# Editing a minibinder against a chemotaxis signal transduction protein

How does a helix get a grip on a surface built largely of β-strands? Such a surface sets greasy side chains among charged ones and can leave backbone groups exposed, and any polar group that a binder covers must give up its water. That is the problem posed by this site on a chemotaxis signal transduction protein from Halapricum desulfuricans.

Target sequence: MTQAGPSAAVLTFTLGEEWCCVEISRIRGVVKHESVTPTSEGPPQVVGTMEYRGEETPVVDPGSVIKAADSQDADHVIIFEQEGQQVGWLVDRAHEVTTVPDPEVDPVTDNEYVHGVIGERLWVEPRRVNDVITDTGS

Starting binder, a helical minibinder of 83 residues: SRYERILEIYVEIMRGDAPEVIERMVERGEEPDVERVLRNLGGIQVFFRAEELGLPPEVAEELARRVRRVVEESLEEFRRRHQ

This is the structural model for those sequences.
């Protein structure tokens, strides 16, 4: 086997016409886009900020990092927490949680932000995407 | 527990989506009530699919209770805005 699949449930979401998924264990929450205060300044990946559970949280367009389609009709923000920091992803729509007990994962080369493809969904690694925000030198 | 995070995520999605579902039902001329809104929300069949999702029956029942409460609250808010 060249690629192990996710060990738990995934949240399916969209970026433009691109279907994606991420392990639900990495997610702290999902909220509506209207909670975001837009910003025109700062790093190019950051599109705004919001408050989530009492913490100011930068919100980013993950499509620019993953090299997926950008979205202009965002409905949701997916909130991640890693190493005590929160990062939000502006996505078109969060859809559903599904289990993937025996996935056939198609490998992806040349994209460090994606574990592989499950069906027609890009299985994203959120830590590497969010490291771009937190490390600034990634 | 690990199940609480799954419950919270589903509830947050449903809380965000329910007002839009209610508005679309009204636009179609369909009167919104709790059962109809629940039927129109995606993923509401968690109780019937508990083993497919790896949820114990009592967790699935708790999810159903929380989603119903979200729908009830969304309907109350909708009616308030339209009176």
């Amino acid at each position: 086997m060249t690629q192990a699949g996710p060990s738990a449930a995934v949240l399916t979401f969209t970026l433009g016409e691109e279907w994606c998924c991420v392990e639900i264990s990495r997610i702290r929450g999902v909220v509506k886009h209207e909670s975001v205060t837009p910003t025109s300044e700062g790093p190019p990946q950051v599109v705004g900020t919001m408050e989530y559970r009492g913490e100011e949280t930068p919100v980013v367009d993950p499509g620019s990092v993953i090299k997926a389609a950008d979205s202009q009709d965002a409905d949701h923000v997916i909130i991640f927490e890693q190493e005590g920091q929160q990062v939000g992803w502006l996505v078109d729509r969060a859809h559903e949680v599904t289990t993937v007990p025996d996935p056939e994962v198609d490998p992806v080369t040349d994209n460090e932000y994606v574990h592989g493809v499950i069906g027609e969904r890009l299985w994203v690694e959120p830590r590497r995407v969010n490291d771009v925000i937190t490390d600034t030198g990634s | 527990s690990r199940y609480e995070r799954i419950l919270e995520i589903y509830v947050e999605i449903m809380r965000g989506d329910a007002p839009e579902v209610i508005e679309r039902m009204v636009e179609r001329g369909e009167e919104p009530d709790v059962e109809r809104v629940l039927r129109n929300l995606g993923g509401i069949q968690v109780f019937f699919r508990a083993e497919e999702l790896g949820l114990p029956p009592e967790v699935a029942e708790e999810l159903a209770r929380r989603v119903r409460r979200v729908v009830e609250e969304s309907l109350e808010e909708f009616r308030r805005r339209h009176q």

Every structure and outcome here is computed, and none comes from an assay. All edits are to the binder, and each mutant is compared with the working design, the best one so far. The starting binder has no reliably predicted position on the target.

## p.Gly16Asp and p.Glu20Gln

Are p.Gly16Asp and p.Glu20Gln together predicted to be favourable or unfavourable for binding? Unfavourable, so neither is kept.

The pair moves a negative charge about one turn along the binder's helix 1 and gives position 16 a side chain. Neither version docks convincingly, so contacts cannot explain the decline or assign it to one edit.

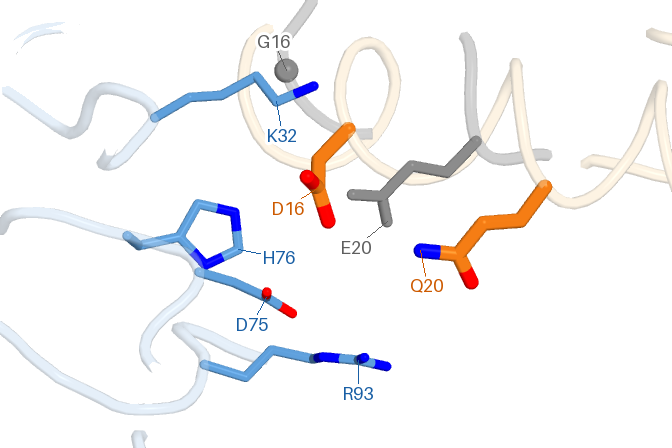
Binder edits p.Gly16Asp and p.Glu20Gln are shown with old side chains in gray, new ones in orange, and target Lys32, Asp75, His76 and Arg93 in blue. These views use one predicted model apiece and draw its polar contacts as dashes; some don't hold up in repeat predictions, and the text doesn't count them.

## p.Glu52Leu

Would p.Glu52Leu be considered an affinity-maturing change? No, it erodes predicted affinity and is dropped.

A hydrophobic side chain replaces an acidic one in helix 3. The binder's placement stays uncertain, leaving no dependable contact to account for the result.

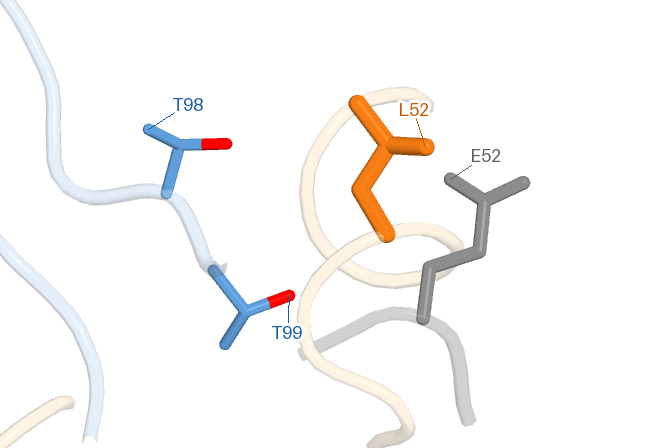
Binder edit p.Glu52Leu is shown with target Thr98 and Thr99.

## p.Ile9Val and p.Ile13Pro

Do p.Ile9Val and p.Ile13Pro improve this binder's affinity for the target? No, modelled affinity drops, and both isoleucines stay.

Valine shortens one side chain of helix 1, while proline lacks the backbone NH that a helix uses for hydrogen bonding. Either could do harm, but the edits come together and neither design has a trustworthy pose.

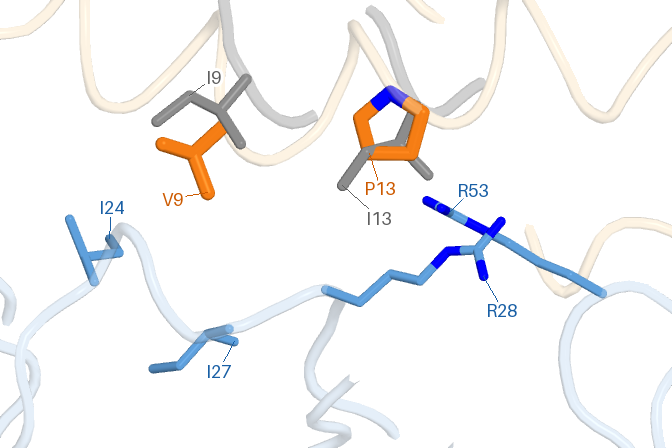
Binder edits p.Ile9Val and p.Ile13Pro are shown with target Ile24, Ile27, Arg28 and Arg53, the old binder laid onto the new pose.

## p.Tyr10Phe

Is the p.Tyr10Phe mutant expected to keep, gain or lose binding? It is likely to lose binding, so tyrosine remains.

The edit removes a hydroxyl from helix 1 and preserves the aromatic ring. With docking still unresolved, there is no telling whether that hydroxyl serves the interface.

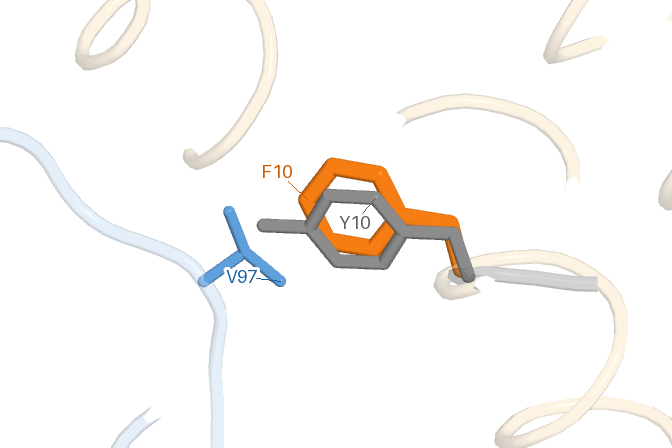
Binder edit p.Tyr10Phe is shown with target Val97.

## p.Ile13Leu

Any predicted binding penalty from p.Ile13Leu? None, and no bonus either, so the working design is unchanged.

This helix 1 side chain keeps its size and greasiness, with only its branch point moved. Neither version settles on the target, so the tie says little about what the position prefers.

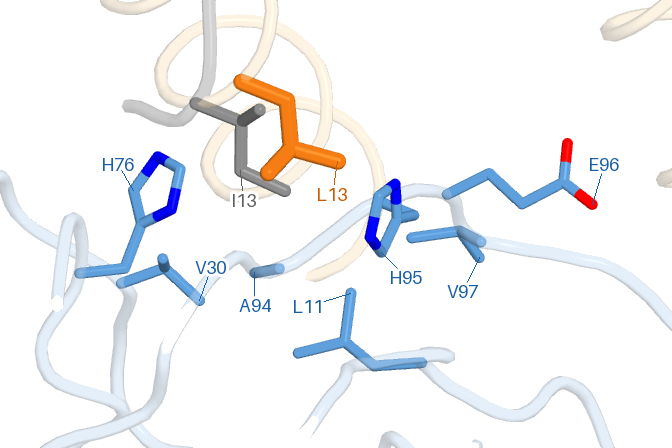
Binder edit p.Ile13Leu is shown with target Leu11, Val30, Ala94 and Val97 among the surrounding residues.

## p.Glu8Leu

Is p.Glu8Leu favourable or unfavourable for predicted binding? Strongly favourable, and this mutant becomes the working design.

The binder now takes up a credible position, with Leu8 of helix 1 resting against target Arg28. Glutamate might seem the natural partner for arginine, but arginine also has a hydrocarbon stem that leucine can cover. That fit, or leucine's liking for helices, may help the binder settle, although there is no reliable earlier pose for comparison.

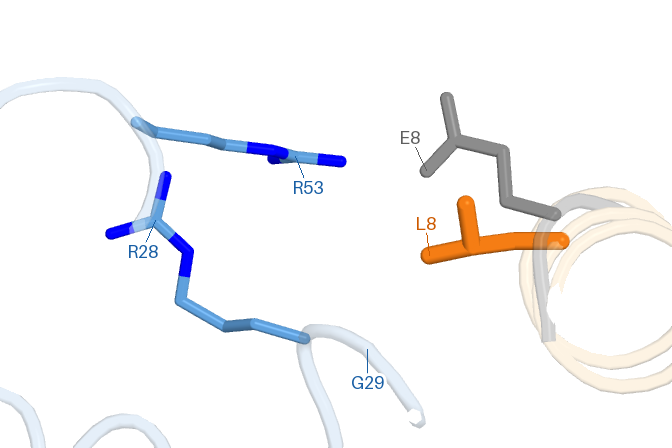
Binder edit p.Glu8Leu is shown with target Arg28, Gly29 and Arg53.

## p.Leu53Gly

Would p.Leu53Gly count as an affinity-maturing change? No, it severely erodes predicted affinity and is set aside.

Leu53 in helix 3 lies against target Val97 and Thr98, whereas glycine only grazes Thr99. Binder Arg5 also loses its hydrogen bonds to the backbone of target Ile24 and Ser25, though binder Asp17 gains one to target His76. Removing the leucine probably takes away a hydrophobic anchor, and glycine may loosen the helix too.

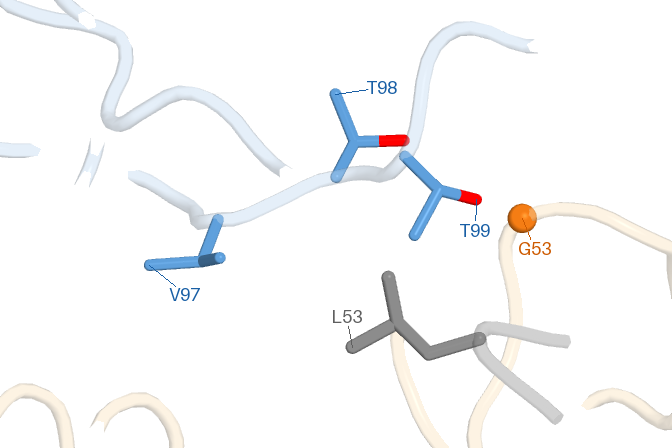
Binder edit p.Leu53Gly is shown with target Val97, Thr98 and Thr99.

## p.Arg49Ala

Does p.Arg49Ala improve the binder's affinity? No, computed affinity is about steady, and the working design keeps its arginine.

Arg49 in helix 3 leans on target Glu96 and forms a salt bridge with it, while alanine makes no lasting contact. The bridge may be worth little, as is common for charge pairs near water, or a new hydrogen bond from binder Asp17 to target His76 may offset its loss.

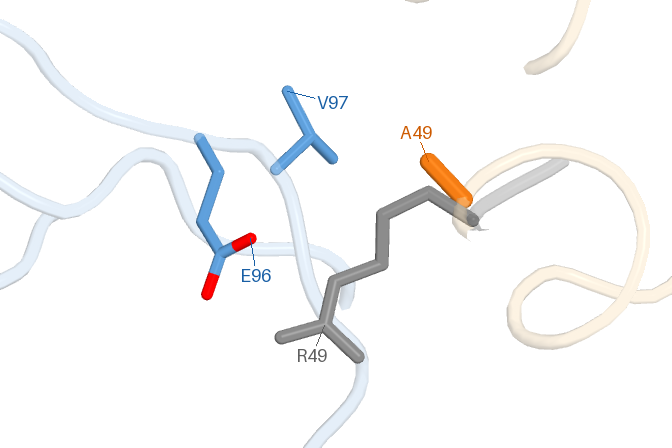
Binder edit p.Arg49Ala is shown with target Glu96 and Val97.

## p.Arg5Val

Should the p.Arg5Val mutant keep, gain or lose binding? It is predicted to lose a great deal, and it is discarded.

Arg5 in helix 1 nestles against target Ile24 and Ser25 and hydrogen-bonds to the backbone of both, as well as that of Ile27. With valine, the binder no longer docks reliably. A short hydrocarbon cannot donate hydrogen bonds, which suggests that those bonds help locate the helix.

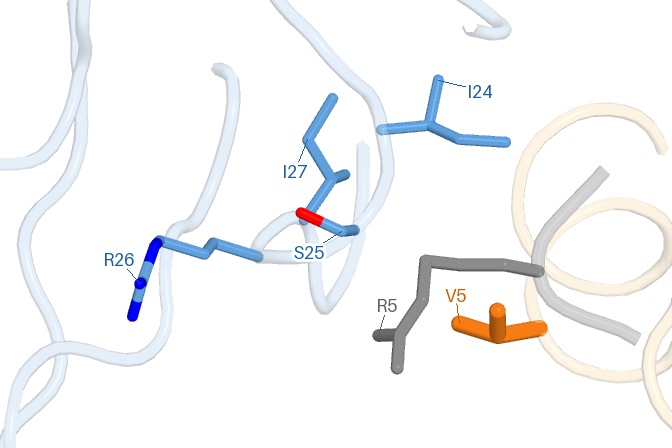
Binder edit p.Arg5Val is shown with target Ile24, Ser25, Arg26 and Ile27, the mutant laid onto the earlier design's pose.

## p.Arg5Asn

Any binding penalty from p.Arg5Asn? Yes, a large predicted penalty, so Arg5 stays.

Asparagine can donate hydrogen bonds, yet the binder's placement again becomes uncertain. Polarity alone seems insufficient: the target loop from Ile24 to Ile27 probably calls for arginine's reach, its positive charge or its broad, donor-rich tip.

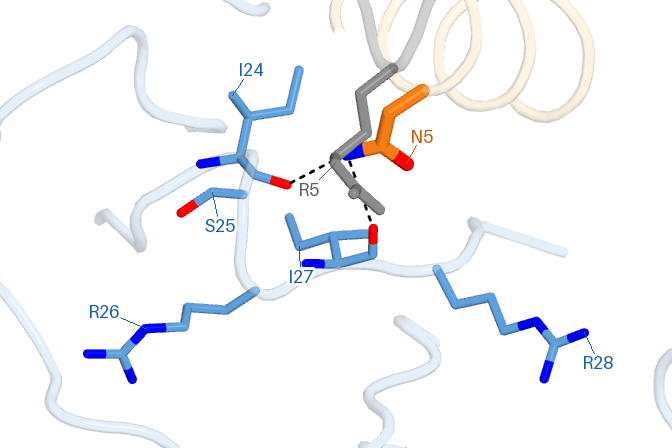
Binder edit p.Arg5Asn is shown with target residues Ile24 through Arg28.

## p.Asp17Glu and p.Leu53Ala

Are p.Asp17Glu and p.Leu53Ala jointly favourable or unfavourable for binding? Strongly unfavourable in the prediction, and neither is carried forward.

Asp17 in helix 1 forms salt bridges with target Lys32 and Arg93 while sitting near the like-charged Asp75. The longer glutamate keeps Lys32, gives up Arg93 and hydrogen-bonds to His76. In helix 3, alanine merely brushes target Val97, Thr98 and Thr99. The glycine result makes the missing leucine a suspect, but this mutant cannot separate the two edits.

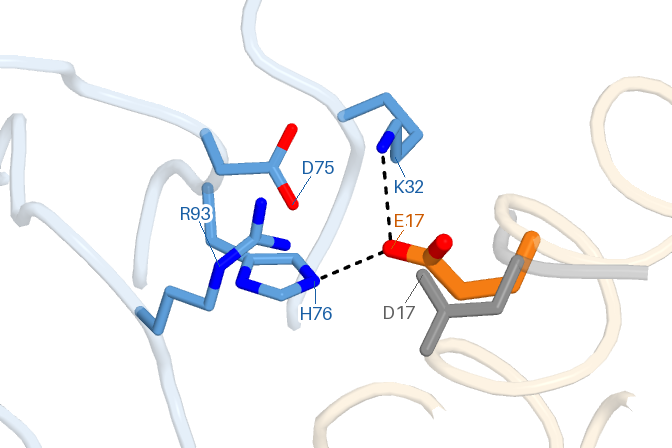
Binder edit p.Asp17Glu is shown with target Lys32, Asp75, His76 and Arg93.

## p.Gly16Leu

Would p.Gly16Leu be considered affinity-maturing? Yes, it matures predicted affinity and joins the working design.

Gly16 in helix 1 hardly reaches target Lys32, but leucine fits against Val30, Val31, Lys32 and His76. It plausibly fills vacant space and steadies the helix.

Other contacts shift too. Binder Ile6 meets target Ala9, binder Ile13 meets target Leu11, and binder Glu20 forms a salt bridge with target Arg93. Meanwhile, target Ile24 loses its contact with binder Ile9 and its hydrogen bond from binder Arg5, and binder Tyr10 leaves target Glu96.

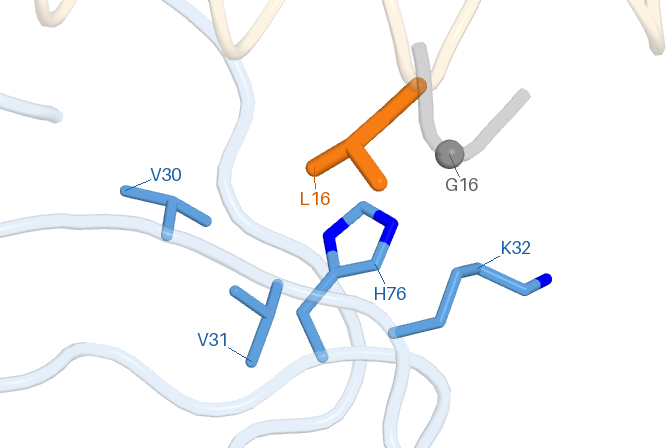
Binder edit p.Gly16Leu is shown with target Val30, Val31, Lys32 and His76.

## p.Glu12Asp and p.His82Asn

Do p.Glu12Asp and p.His82Asn improve affinity for the target? Yes, modelled affinity improves, and both enter the working design.

In helix 1, the shorter aspartate preserves glutamate's hydrogen bond to the backbone of target Val30 and now rests against Val30 instead of Gly29. Binder Ile9 also regains target Ile24. Position 82, in helix 4, has no persistent target contact with either side chain. A snugger fit at position 12 is plausible, but neither edit is tested alone.

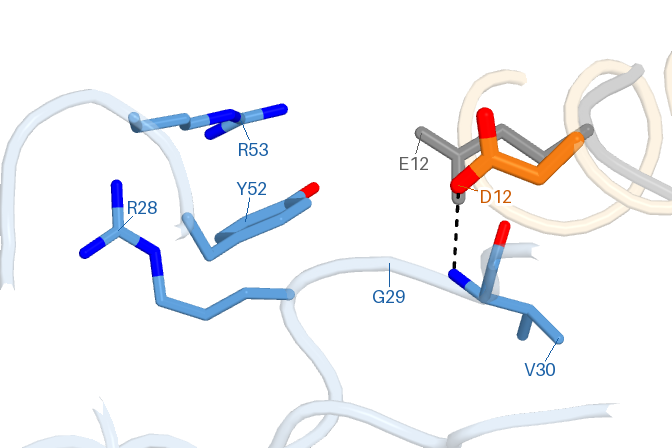
Binder edit p.Glu12Asp is shown with target Arg28, Gly29, Val30, Tyr52 and Arg53.

## p.Ile9Tyr and p.Leu53His

Is the mutant with p.Ile9Tyr and p.Leu53His expected to keep, gain or lose binding? It is likely to lose binding by a wide margin, so both edits are dropped.

Ile9 in helix 1 sits among target Ile24, Ile27 and Val97. Tyrosine gives up Ile27, adds Leu11, Val30 and Ala94, and hydrogen-bonds to the His95 backbone. In helix 3, His53 trades leucine's contact with target Val97 and Thr98 for hydrogen bonding from its own backbone to Thr99.

Binder Tyr10 gains target Val97, but binder Asp12 no longer rests against target Val30, nor binder Ile13 against target Ala94. The bulky tyrosine may displace its neighbours, the missing leucine may be the cause, or both. New contacts need not mean a better fit.

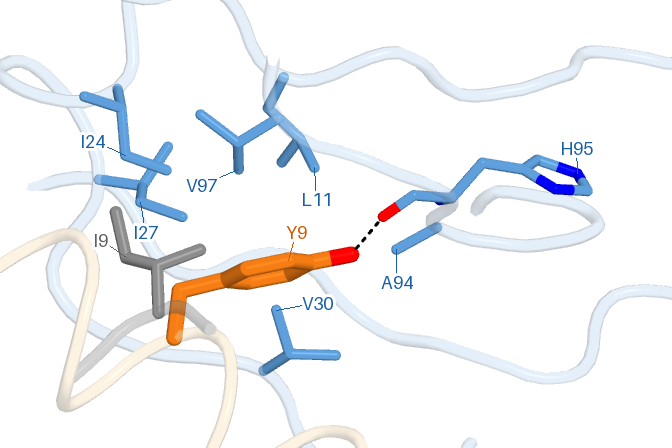
Binder edit p.Ile9Tyr is shown with target Leu11, Ile24, Ile27, Val30, Ala94, His95 and Val97.

## p.Leu53Ala

Any predicted binding penalty from p.Leu53Ala alone? Yes, a heavy one, and leucine is retained.

Alanine loses the hold on target Val97 and Thr98 and only skims Thr99. Over in helix 1, binder Ile13 parts from target Val30 and Ala94. Because alanine suits helices, the loss points to leucine's hydrophobic bulk, a reading consistent with every replacement tried here.

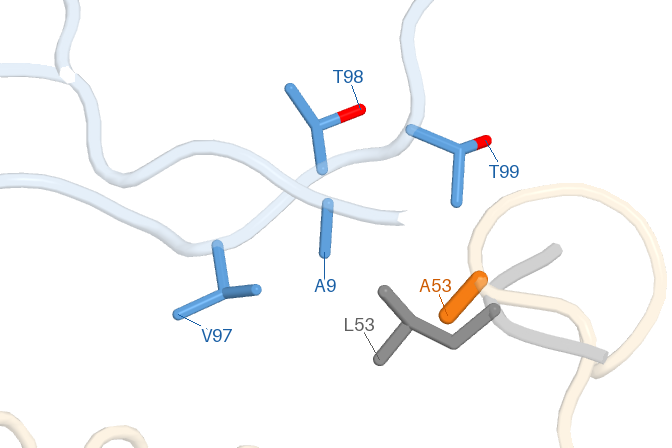
Binder edit p.Leu53Ala is shown with target Ala9, Val97, Thr98 and Thr99.

## p.Arg5Lys and p.Leu16Glu

Are p.Arg5Lys and p.Leu16Glu together favourable or unfavourable for predicted binding? Strongly unfavourable, so the working design stands.

Lys5 touches target Ile24 and Ile27 and keeps the hydrogen bond to the Ile27 backbone, but lacks arginine's bond to Ser25 and its salt bridge with Glu81. Glu16 still meets target Val31 and Lys32 and hydrogen-bonds to the Lys32 backbone, but loses Val30 and His76. Binder Ile6 leaves target Ala9, while binder Ile9 and Tyr10 gain contacts. Lysine's smaller tip and a charge beside the valines could each be costly; their shares are unknown.

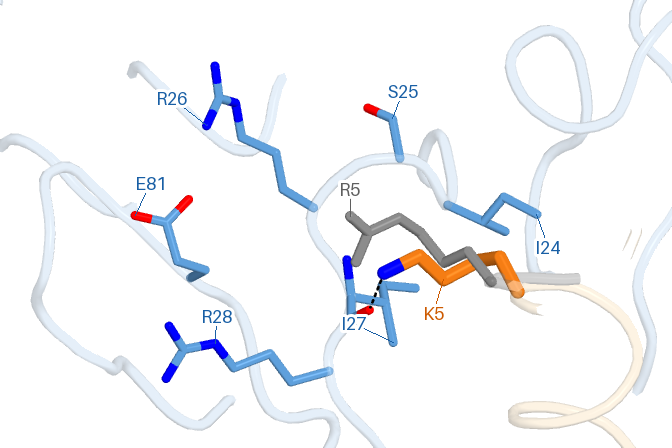
Binder edit p.Arg5Lys is shown with target Glu81 and residues Ile24 through Arg28.

## The resulting design

The best design carries p.Glu8Leu, p.Glu12Asp, p.Gly16Leu and p.His82Asn. Its interface is confidently modelled, and its predicted binding is far better than that of the starting binder.

Final sequence: SRYERILLIYVDIMRLDAPEVIERMVERGEEPDVERVLRNLGGIQVFFRAEELGLPPEVAEELARRVRRVVEESLEEFRRRNQ

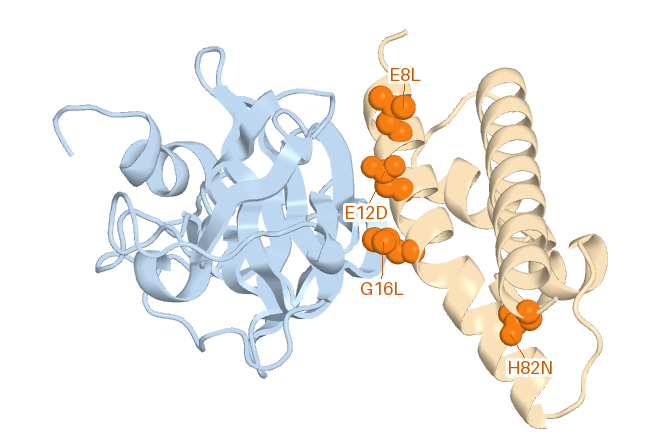
The whole final complex is shown with the target in pale blue, the binder in pale orange and side chains that differ from the start as orange spheres.

## What this target wants from a binder

The predictions favor a hydrophobic stripe along helix 1. Binder Ile6, Ile9 and Ile13 together cover target Ala9, Leu11, Ile24, Ile27, Val30, Ala94 and Val97, and binder Leu16 extends the stripe to target Val31, Lys32 and His76. They also favor leucine at binder position 8, which accompanies the first credible pose, although its contact with target Arg28 is not a steady feature of the final interface. In helix 3, they favor leucine at position 53, against target Val97 and Thr98.

Among polar residues, the predictions favor binder Arg5, which reaches the backbone of target Ser25 and Ile27 and the charge of Glu81. Binder Asp12 bonds to the target's Val30 backbone, though its benefit is not isolated. Binder Asp17 and Glu20 pair with target Arg93, also without a separate test, while the bridge from binder Arg49 to target Glu96 appears dispensable.

The clearest things to avoid are short side chains at binder positions 5 and 53. Lysine at 5, tyrosine at 9, proline at 13, an acid at 16 and histidine at 53 deserve caution, but each appears only alongside another edit in a mutant predicted to bind less well.